# Fitting an antibody to a Bacteroides nuclear transport factor 2 family protein

The surface this antibody Fv covered was a patch of loops and strands, rich in hydrophobic side chains, on a nuclear transport factor 2 family protein from Bacteroides thetaiotaomicron. All structures and outcomes here were computed, and none was checked by experiment.

Target: MAMDNMESNKDEISRCYFELYRCMIKKDTKGLERLLDEKFMLVHMTGMKQSKREFLRCIADSILNYYSCDDTRQSITIDGEKAHCTGKSKVNAAVFGGLQHTWNLQLDIDFRKENGHWLITKARASNLKSGI

Starting antibody: VH: EVQLQQSGPELVKPGASVKISCKASGYTFTDQPMNWVKQSHGKSLEWIGDINLEIDKISYNQKFKARATLTVDKSSSTAYMELRSLTSEDSAVYYCVKNGRGKDSGTGTIVWGTGTTVTVSS VL: DIVMTQSPASLAVSLGQRATISCRASKSLIEYDFTLLHWYQQKPGQPPKLLIYLASFLDSGVPVRFSGSGSGTDFTLNIHPVEEEDVATYYCQHRYYGSSTFGSGTKLEIK

Predicted structure:
């Protein structure tokens, strides 16, 4: 019973990763409200930080635009009621007035479990260069 | 093939208004923002604004906000830019500009319209 | 707002040689990470055409003799080797949410 919870939790964390991108692509800000902790922070590749409120506004206002997420590889670790996911995906996006481009994106995501549900507390984006 | 076909040249008097059309084809019109850009004769390019059809949001360059109106007719895949209270400084070529592929997983692609020459003369 | 300053205003280059066009931003663009600077080519009588986006990525179908580099405030478009079809005016553009600013242009001619 307790050993099966580890695999179920890994599956749930994996689904949260894909749900995050689905909400970003569809501009589903209600979905993002449920998925993200109130103290959520996104760290962009520049090191620029956005609070949950700022991130949701940027999605709603088309400052951040995501079009697809493909070829995903994940590494998930769980420690009690905390978890971490490193997701590597090909992400097509246009951000901050830039042009649509396909990034090899790494997203490092921190989770905590609250009331039986996993919430995303932090996401940190980095650009994967060819050969890394 | 993506095409942005603009309306023909306009000759107008100072103080009048002009409304320029931009008919889009070769992509799903509502999936991508439409931009408008002014090019004064022999001068650099100026962004007027854009309309994001997915969220029905319009953004204007502050310089033009009081005099410009961006609209669309989704049924005909046509964007419009109206500029009011024209002066001789508004004589320019005006372009509509498509801002990427939208939902397709491609690289960024910008397509410019054919251009509309507006001449403001007394 | 960011002011984009291009230099030179015009240049003449022999066929097969290198053309170097500069664009300077009044503020660092590095804070936006994506180096929101683009290069356009405008041939006489035609609308502008995208050449390079995000400072260094070539648009589809653009010959590899075009290259872009730079970050922060200083950016460069290089054309090597220069060919007759490259006679045009070249513009840099900074684009950010709710704002876009173009450089004043650089006219390239063949010696």
């Amino acid at each position: 019973m307790a050993m099966d919870n580890m695999e179920s939790n890994k599956d749930e964390i994996s689904r949260c990763y894909f749900e995050l991108y689905r909400c970003m692509i569809k501009k589903d800000t209600k979905g993002l409200e449920r998925l993200l902790d109130e103290k959520f922070m996104l760290v962009h590749m520049t090191g620029m930080k956005q609070s949950k409120r700022e991130f949701l506004r940027c999605i709603a206002d088309s400052i951040l635009n995501y079009y697809s997420c493909d070829d995903t590889r994940q590494s998930i670790t769980i420690d009690g009621e905390k978890a971490h996911c490193t997701g590597k995906s090909k992400v097509n996006a246009a951000v901050f007035g830039g042009l649509q481009h396909t990034w090899n994106l790494q997203l490092d995501i921190d989770f905590r479990k609250e009331n039986g549900h996993w919430l995303i507390t932090k996401a940190r984006a980095s650009n994967l260069k060819s050969g890394i | 093939e993506v095409q942005l076909q603009q309306s023909g040249p306009e000759l107008v008097k100072p103080g009048a208004s002009v409304k320029i059309s931009c008919k889009a084809s070769g992509y799903t019109f509502t999936d991508q923002p439409m931009n408008w850009v002014k090019q004064s004769h022999g001068k650099s390019l100026e962004w007027i604004g854009d309309i994001n059809l997915e969220i029905d949001k319009i953004s204007y360059n502050q310089k033009f906000k009081a005099r410009a109106t961006l609209t669309v007719d989704k049924s005909s895949s046509t964007a419009y830019m109206e500029l009011r209270s024209l002066t001789s400084e508004d004589s320019a070529v005006y372009y509509c500009v498509k801002n990427g592929r939208g939902k397709d997983s491609g690289t960024g692609t910008i397509v410019w319209g054919t251009g509309t020459t507006v001449t403001v003369s007394s | 707002d960011i002011v984009m300053t291009q230099s030179p205003a015009s240049l003449a280059v022999s066929l097969g040689q290198r053309a170097t066009i500069s664009c300077r931003a009044s503020k660092s663009l590095i804070e936006y990470d994506f180096t929101l600077l683009h290069w356009y080519q405008q041939k006489p009588g035609q609308p502008p055409k995208l050449l390079i986006y995000l400072a260094s990525f070539l648009d589809s179908g653009v010959p590899v003799r075009f290259s872009g580099s730079g970050s922060g405030t200083d950016f460069t478009l290089n054309i090597h080797p220069v060919e007759e079809e490259d006679v045009a005016t070249y513009y840099c553009q900074h684009r950010y949410y709710g704002s876009s600013t173009f450089g004043s242009g650089t006219k390239l001619e063949i010696k």

Residues are numbered sequentially along each chain. Each mutant was built on the best design so far and compared with it.

## Light-chain Tyr97 to Lys

Light-chain Tyr97, in CDR-L3, rested against target Ile63. Swapping it to Lys was predicted to give the target a looser partner. The mutant had no reliable pose, but a charged, flexible side chain was probably a poor substitute for a ring beside isoleucine.

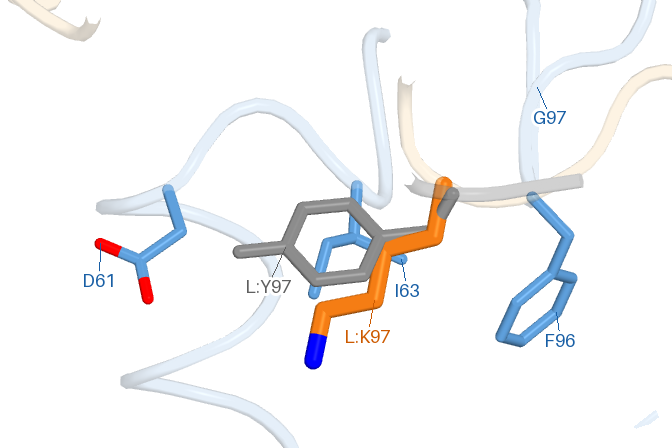
Light-chain Tyr97 to Lys near target Ile63 and Phe96, with the old side chain gray, the new one orange and target residues blue. Dashes in these pictures mark polar contacts in a single prediction; the text goes by what most predictions agree on, which may be fewer bonds.

## Light-chain Asp33 to Ser and Phe57 to Ser

Light-chain Asp33 lay against target Met45, and light-chain Phe57 against target His101. Changing both to Ser weakened predicted binding and left the pose uncertain. Serine may have been too short to keep these contacts, though neither swap could be blamed separately.

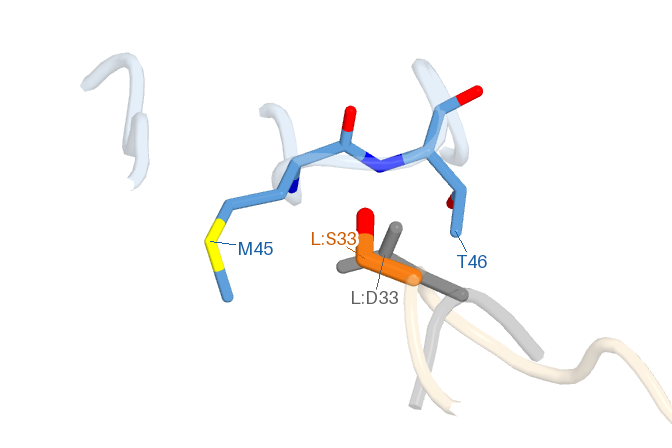
Light-chain Asp33 to Ser beside target Met45 and Thr46.

## Heavy-chain Arg101 to Asn and Gly102 to Phe

In CDR-H3, heavy-chain Arg101 and Gly102 both hydrogen-bonded through their backbones to target Gln100, which Arg101 also leaned on. Swapping them to Asn and Phe was a step backward in modelled binding. No dependable pose emerged. Lost arginine packing or a disturbed loop could have been responsible.

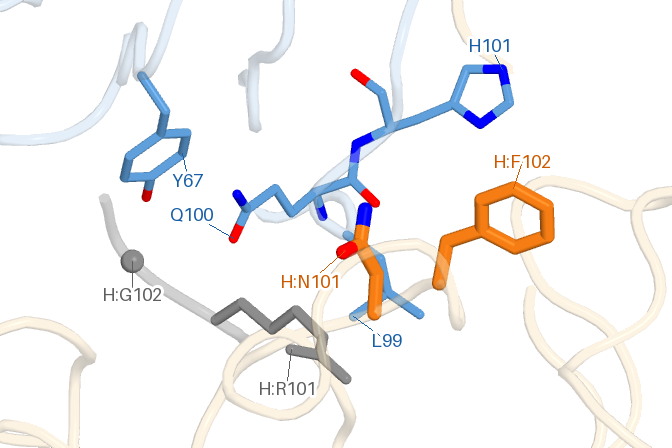
Heavy-chain Arg101 to Asn and Gly102 to Phe near target Tyr67 and Gln100.

## Heavy-chain Gly102 to Tyr and light-chain Ile30 to Ser

Heavy-chain Gly102, with its backbone bond to target Gln100, became Tyr, while light-chain Ile30, which had no lasting target contact, became Ser. The mutant was expected to hold the target more loosely, and its placement was unclear. Glycine allows backbone angles that tyrosine resists, but the Ile30 swap may also have mattered.

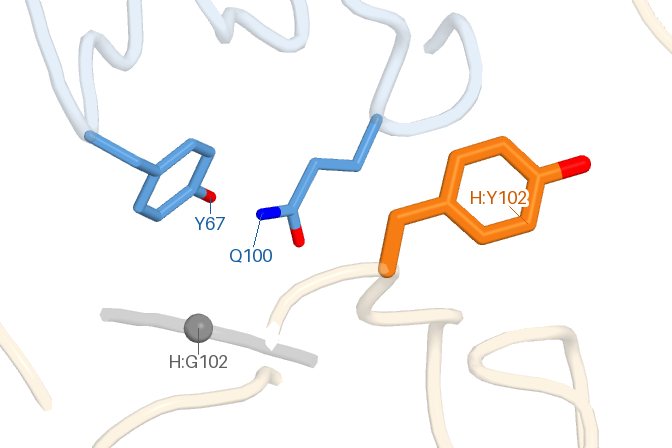
Heavy-chain Gly102 to Tyr near target Tyr67 and Gln100.

## Heavy-chain Glu54 to Asp

Heavy-chain Glu54, in CDR-H2, only grazed target Lys27. Shortening it to Asp made predicted binding weaker, with no trustworthy pose. The charge was unchanged, so reach may have mattered, although so faint a contact explained little.

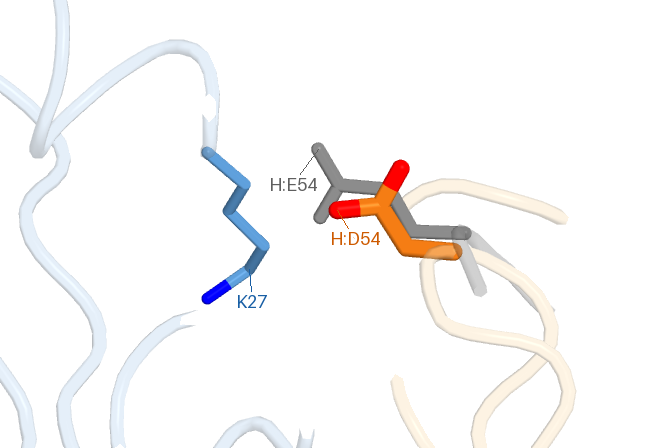
Heavy-chain Glu54 to Asp near target Lys27.

## Heavy-chain Gln32 to His and Gly102 to Ile

Heavy-chain Gln32, with no consistent target contact, became His, and heavy-chain Gly102, bonded to target Gln100, became Ile. In modelled binding, this was a setback, again without a settled pose. Every bulky replacement for Gly102 had fared worse, suggesting that the loop needed glycine, but each had come with another swap.

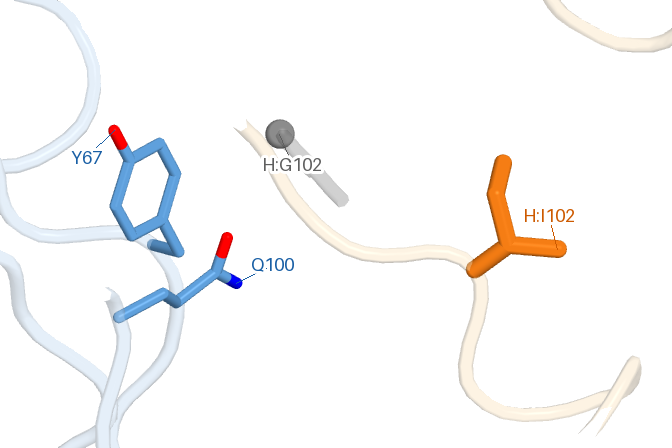
Heavy-chain Gly102 to Ile near target Tyr67 and Gln100.

## Heavy-chain Thr109 to Arg and light-chain Tyr32 to Leu

Heavy-chain Thr109 made no regular target contact, and light-chain Tyr32, in CDR-L1, just brushed target Thr46. With Arg and Leu in their places, the target was predicted to find a tighter partner, and this became the best design so far.

Light-chain Leu32 nestled among target His44, Met48, Gln50, Leu64 and Phe96, and its backbone hydrogen-bonded to Thr46. Light-chain Asp33 also gained a bond to that threonine. Heavy-chain Arg109 only skimmed target Leu99, and heavy-chain Gly108 lost its backbone bond to target Gln100. Leucine plausibly fitted a largely nonpolar hollow that tyrosine had not entered, though the two swaps shared the credit.

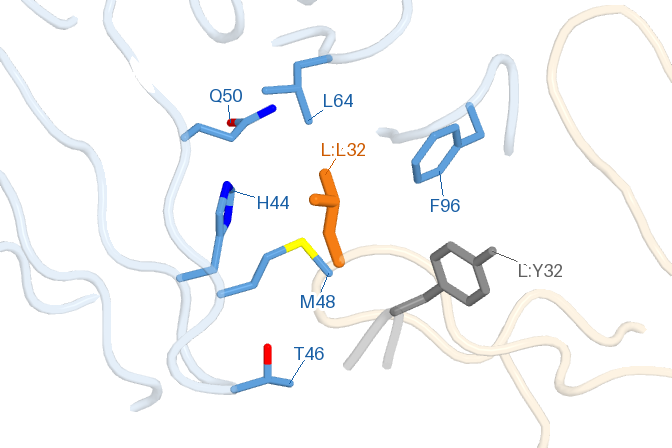
Light-chain Tyr32 to Leu among target His44, Thr46, Met48, Gln50, Leu64 and Phe96.

## Light-chain Glu31 to Ser and Tyr53 to Arg

Light-chain Glu31 lay against target Phe96. Light-chain Tyr53, a framework residue, touched target Leu99 and His101 and hydrogen-bonded to the histidine. Swapping them to Ser and Arg made predicted binding much weaker, with no reliable pose. Tyrosine offered both a flat ring and a hydroxyl, which arginine probably could not replace, and serine may have given up packing too.

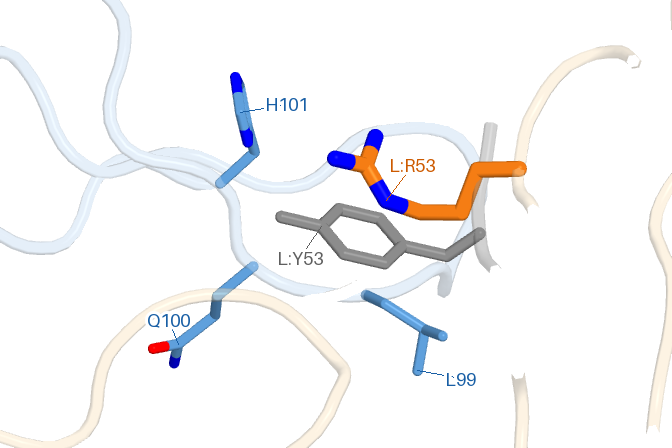
Light-chain Tyr53 to Arg near target Leu99, Gln100 and His101.

## Heavy-chain Gly106 to Asp

Heavy-chain Gly106, in CDR-H3, had no persistent target contact at this stage. Changing it to Asp was a step back in computed binding. The aspartate found no steady partner either. Heavy-chain Glu54 and Arg101 gained hydrogen bonds to target Ser62 and Asn65, respectively, but Arg101 also approached the like-charged target Lys27. That repulsion, or a less flexible loop, may have outweighed the gains.

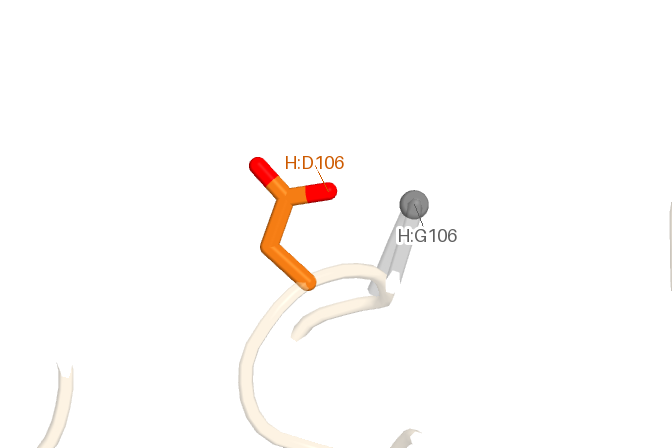
Heavy-chain Gly106 to Asp, with no target residue close enough to draw.

## Light-chain Leu32 to Asn

Light-chain Leu32 sat among target His44, Met48, Gln50, Leu64 and Phe96, with its backbone bonded to Thr46. Swapping it to Asn was predicted to leave the target a far looser partner, and the pose became uncertain. Asparagine is similar in size but polar, so this single swap suggested that the hollow needed hydrophobic character.

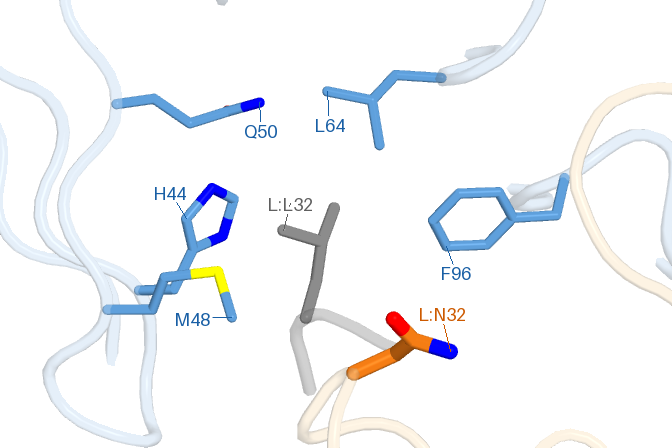
Light-chain Leu32 to Asn among target His44, Met48, Gln50, Leu64 and Phe96.

## Heavy-chain Gln32 to Leu and Gly100 to His

Heavy-chain Gln32 and Gly100 lightly touched target Tyr67 and Gln100, respectively. Swapping them to Leu and His strengthened predicted binding, and both were carried forward. The leucine grazed target Asn65 and Tyr67, while the histidine still only brushed Gln100. These faint contacts did not explain the gain.

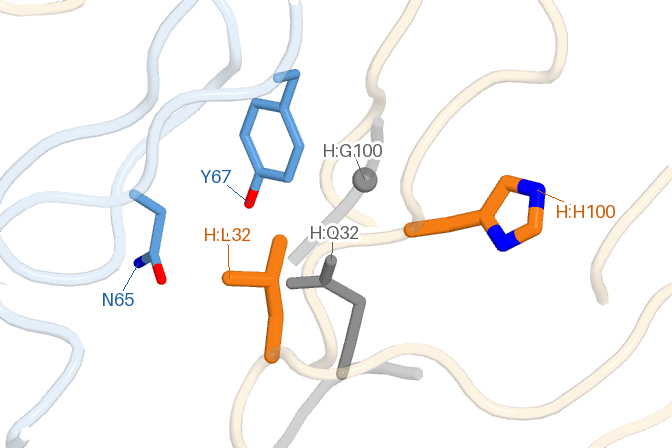
Heavy-chain Gln32 to Leu and Gly100 to His near target Asn65 and Tyr67.

## Heavy-chain Gly106 to Ser and light-chain Leu32 to Asn

Heavy-chain Gly106 now skimmed target Asn92, Gln100 and Thr102, while light-chain Leu32 still filled the hollow by target Met48 and Leu64. Changing them to Ser and Asn was a large step backward in modelled binding, with no dependable pose. The asparagine had been very costly alone, so it probably accounted for much of this loss.

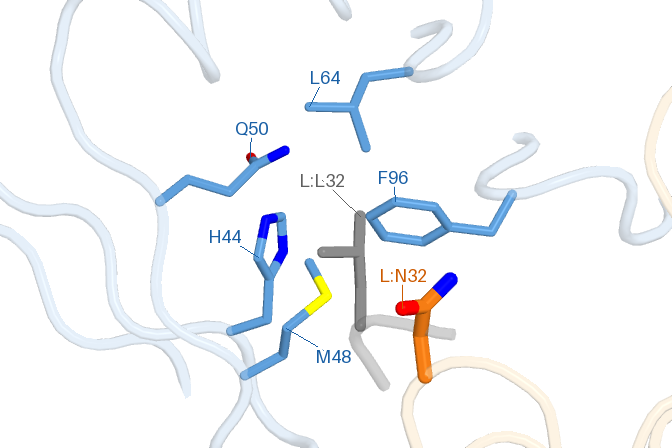
Light-chain Leu32 to Asn beside target Met48, Leu64 and Phe96.

## Heavy-chain His100 to Leu

Heavy-chain His100 made only glancing contact with target Gln100. With Leu there, the target was expected to find a tighter partner, and the mutant became the best design so far.

The leucine had no steady target contact, but the pose shifted. Heavy-chain Glu54 now packed against and hydrogen-bonded to target Tyr67, and heavy-chain Lys103 formed a salt bridge with target Asp70. Heavy-chain Arg101 left Tyr67, and light-chain Leu32 lost its contacts with target Thr46 and Gln50. The benefit was probably indirect, perhaps through reshaping CDR-H3.

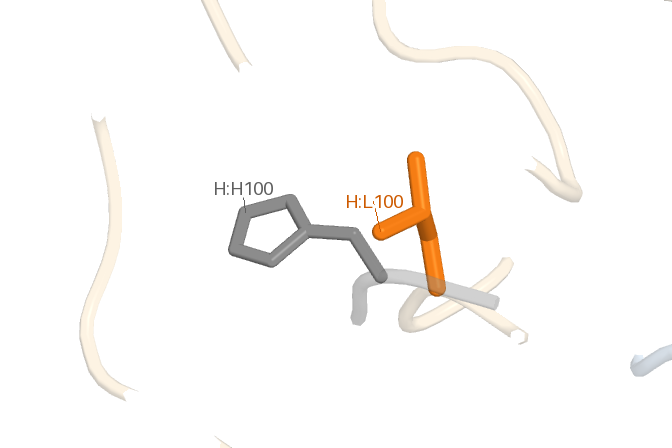
Heavy-chain His100 to Leu, with no target residue near enough to show.

## Heavy-chain Gly106 to Asp and light-chain Tyr96 to Asn

Heavy-chain Gly106 had no stable target contact, and light-chain Tyr96 rested on target Phe96. Swapping them to Asp and Asn weakened predicted binding. The asparagine still touched Phe96, and the aspartate grazed target Asn92 and Gln100. However, the pose moved, breaking the Tyr67 contacts of heavy-chain Glu54 and the salt bridge to target Asp70. New packing elsewhere apparently did not compensate.

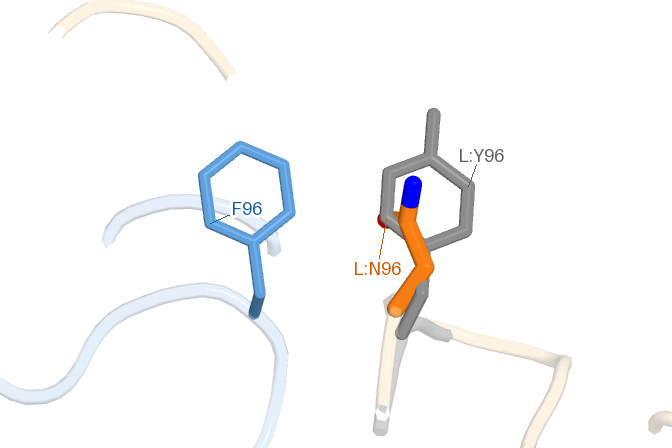
Light-chain Tyr96 to Asn beside target Phe96.

## Heavy-chain Glu54 to Asp and Gly106 to Asp

Heavy-chain Glu54 packed and hydrogen-bonded with target Tyr67, while heavy-chain Gly106 had no firm contact. Changing both to Asp was a setback in computed binding. Asp54 had no steady partner, and Asp106 only brushed target Asn92 and Gln100. In the shifted pose, heavy-chain Asp31 and Arg101 engaged Tyr67, but the Asp70 salt bridge and heavy-chain Arg109's bond to the Gln100 backbone were lost. Each swap had also fared worse alone, so both may have contributed.

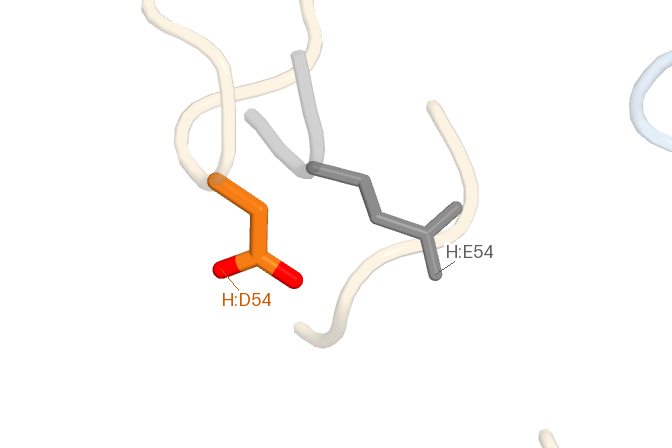
Heavy-chain Glu54 to Asp, with no target residue within drawing range.

## What the target wants from a binder

The best design overall carried heavy-chain Gln32 to Leu, Gly100 to Leu and Thr109 to Arg, plus light-chain Tyr32 to Leu. It was predicted to bind far better than the start, with a confidently modelled interface.

Final antibody: VH: EVQLQQSGPELVKPGASVKISCKASGYTFTDLPMNWVKQSHGKSLEWIGDINLEIDKISYNQKFKARATLTVDKSSSTAYMELRSLTSEDSAVYYCVKNLRGKDSGTGRIVWGTGTTVTVSS VL: DIVMTQSPASLAVSLGQRATISCRASKSLIELDFTLLHWYQQKPGQPPKLLIYLASFLDSGVPVRFSGSGSGTDFTLNIHPVEEEDVATYYCQHRYYGSSTFGSGTKLEIK

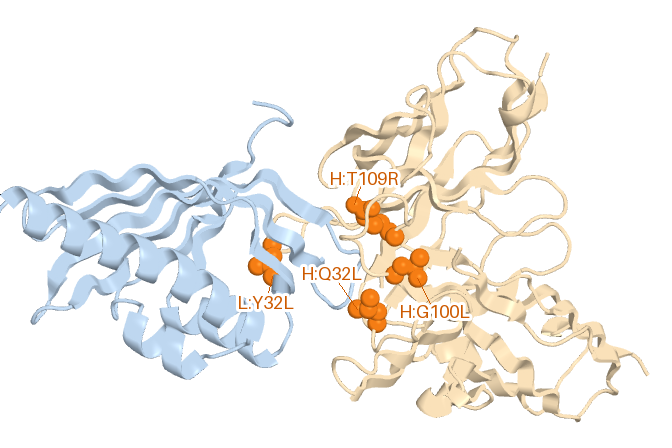
The final complex, with the target pale blue, the antibody pale orange and side chains that differ from the start as orange spheres.

The predictions favored broad nonpolar coverage by the light chain. Light-chain Leu32 ended against target Met48 and Val95, with light-chain Phe34 on target Ala93 to Val95 and Trp103. Light-chain Tyr53 and Phe57 covered target His101, and light-chain Tyr96 and Tyr97 met target Phe96. Light-chain Asp33 added hydrogen bonds around target His44 to Thr46.

On the heavy chain, they favored long, charged side chains: Glu54 reaching target Tyr67, Lys103 pairing with target Asp70, and Arg109 bonding to the target's Gln100 backbone. Leucine suited heavy-chain position 100, apparently indirectly.

The predictions argued most strongly against polar Asn at light-chain position 32. They also disfavored Lys at light-chain 97 and Asp at heavy-chain 54 or 106. On the less certain evidence of paired swaps, they favored keeping the other light-chain aromatics at the interface and avoiding bulk at heavy-chain Gly102.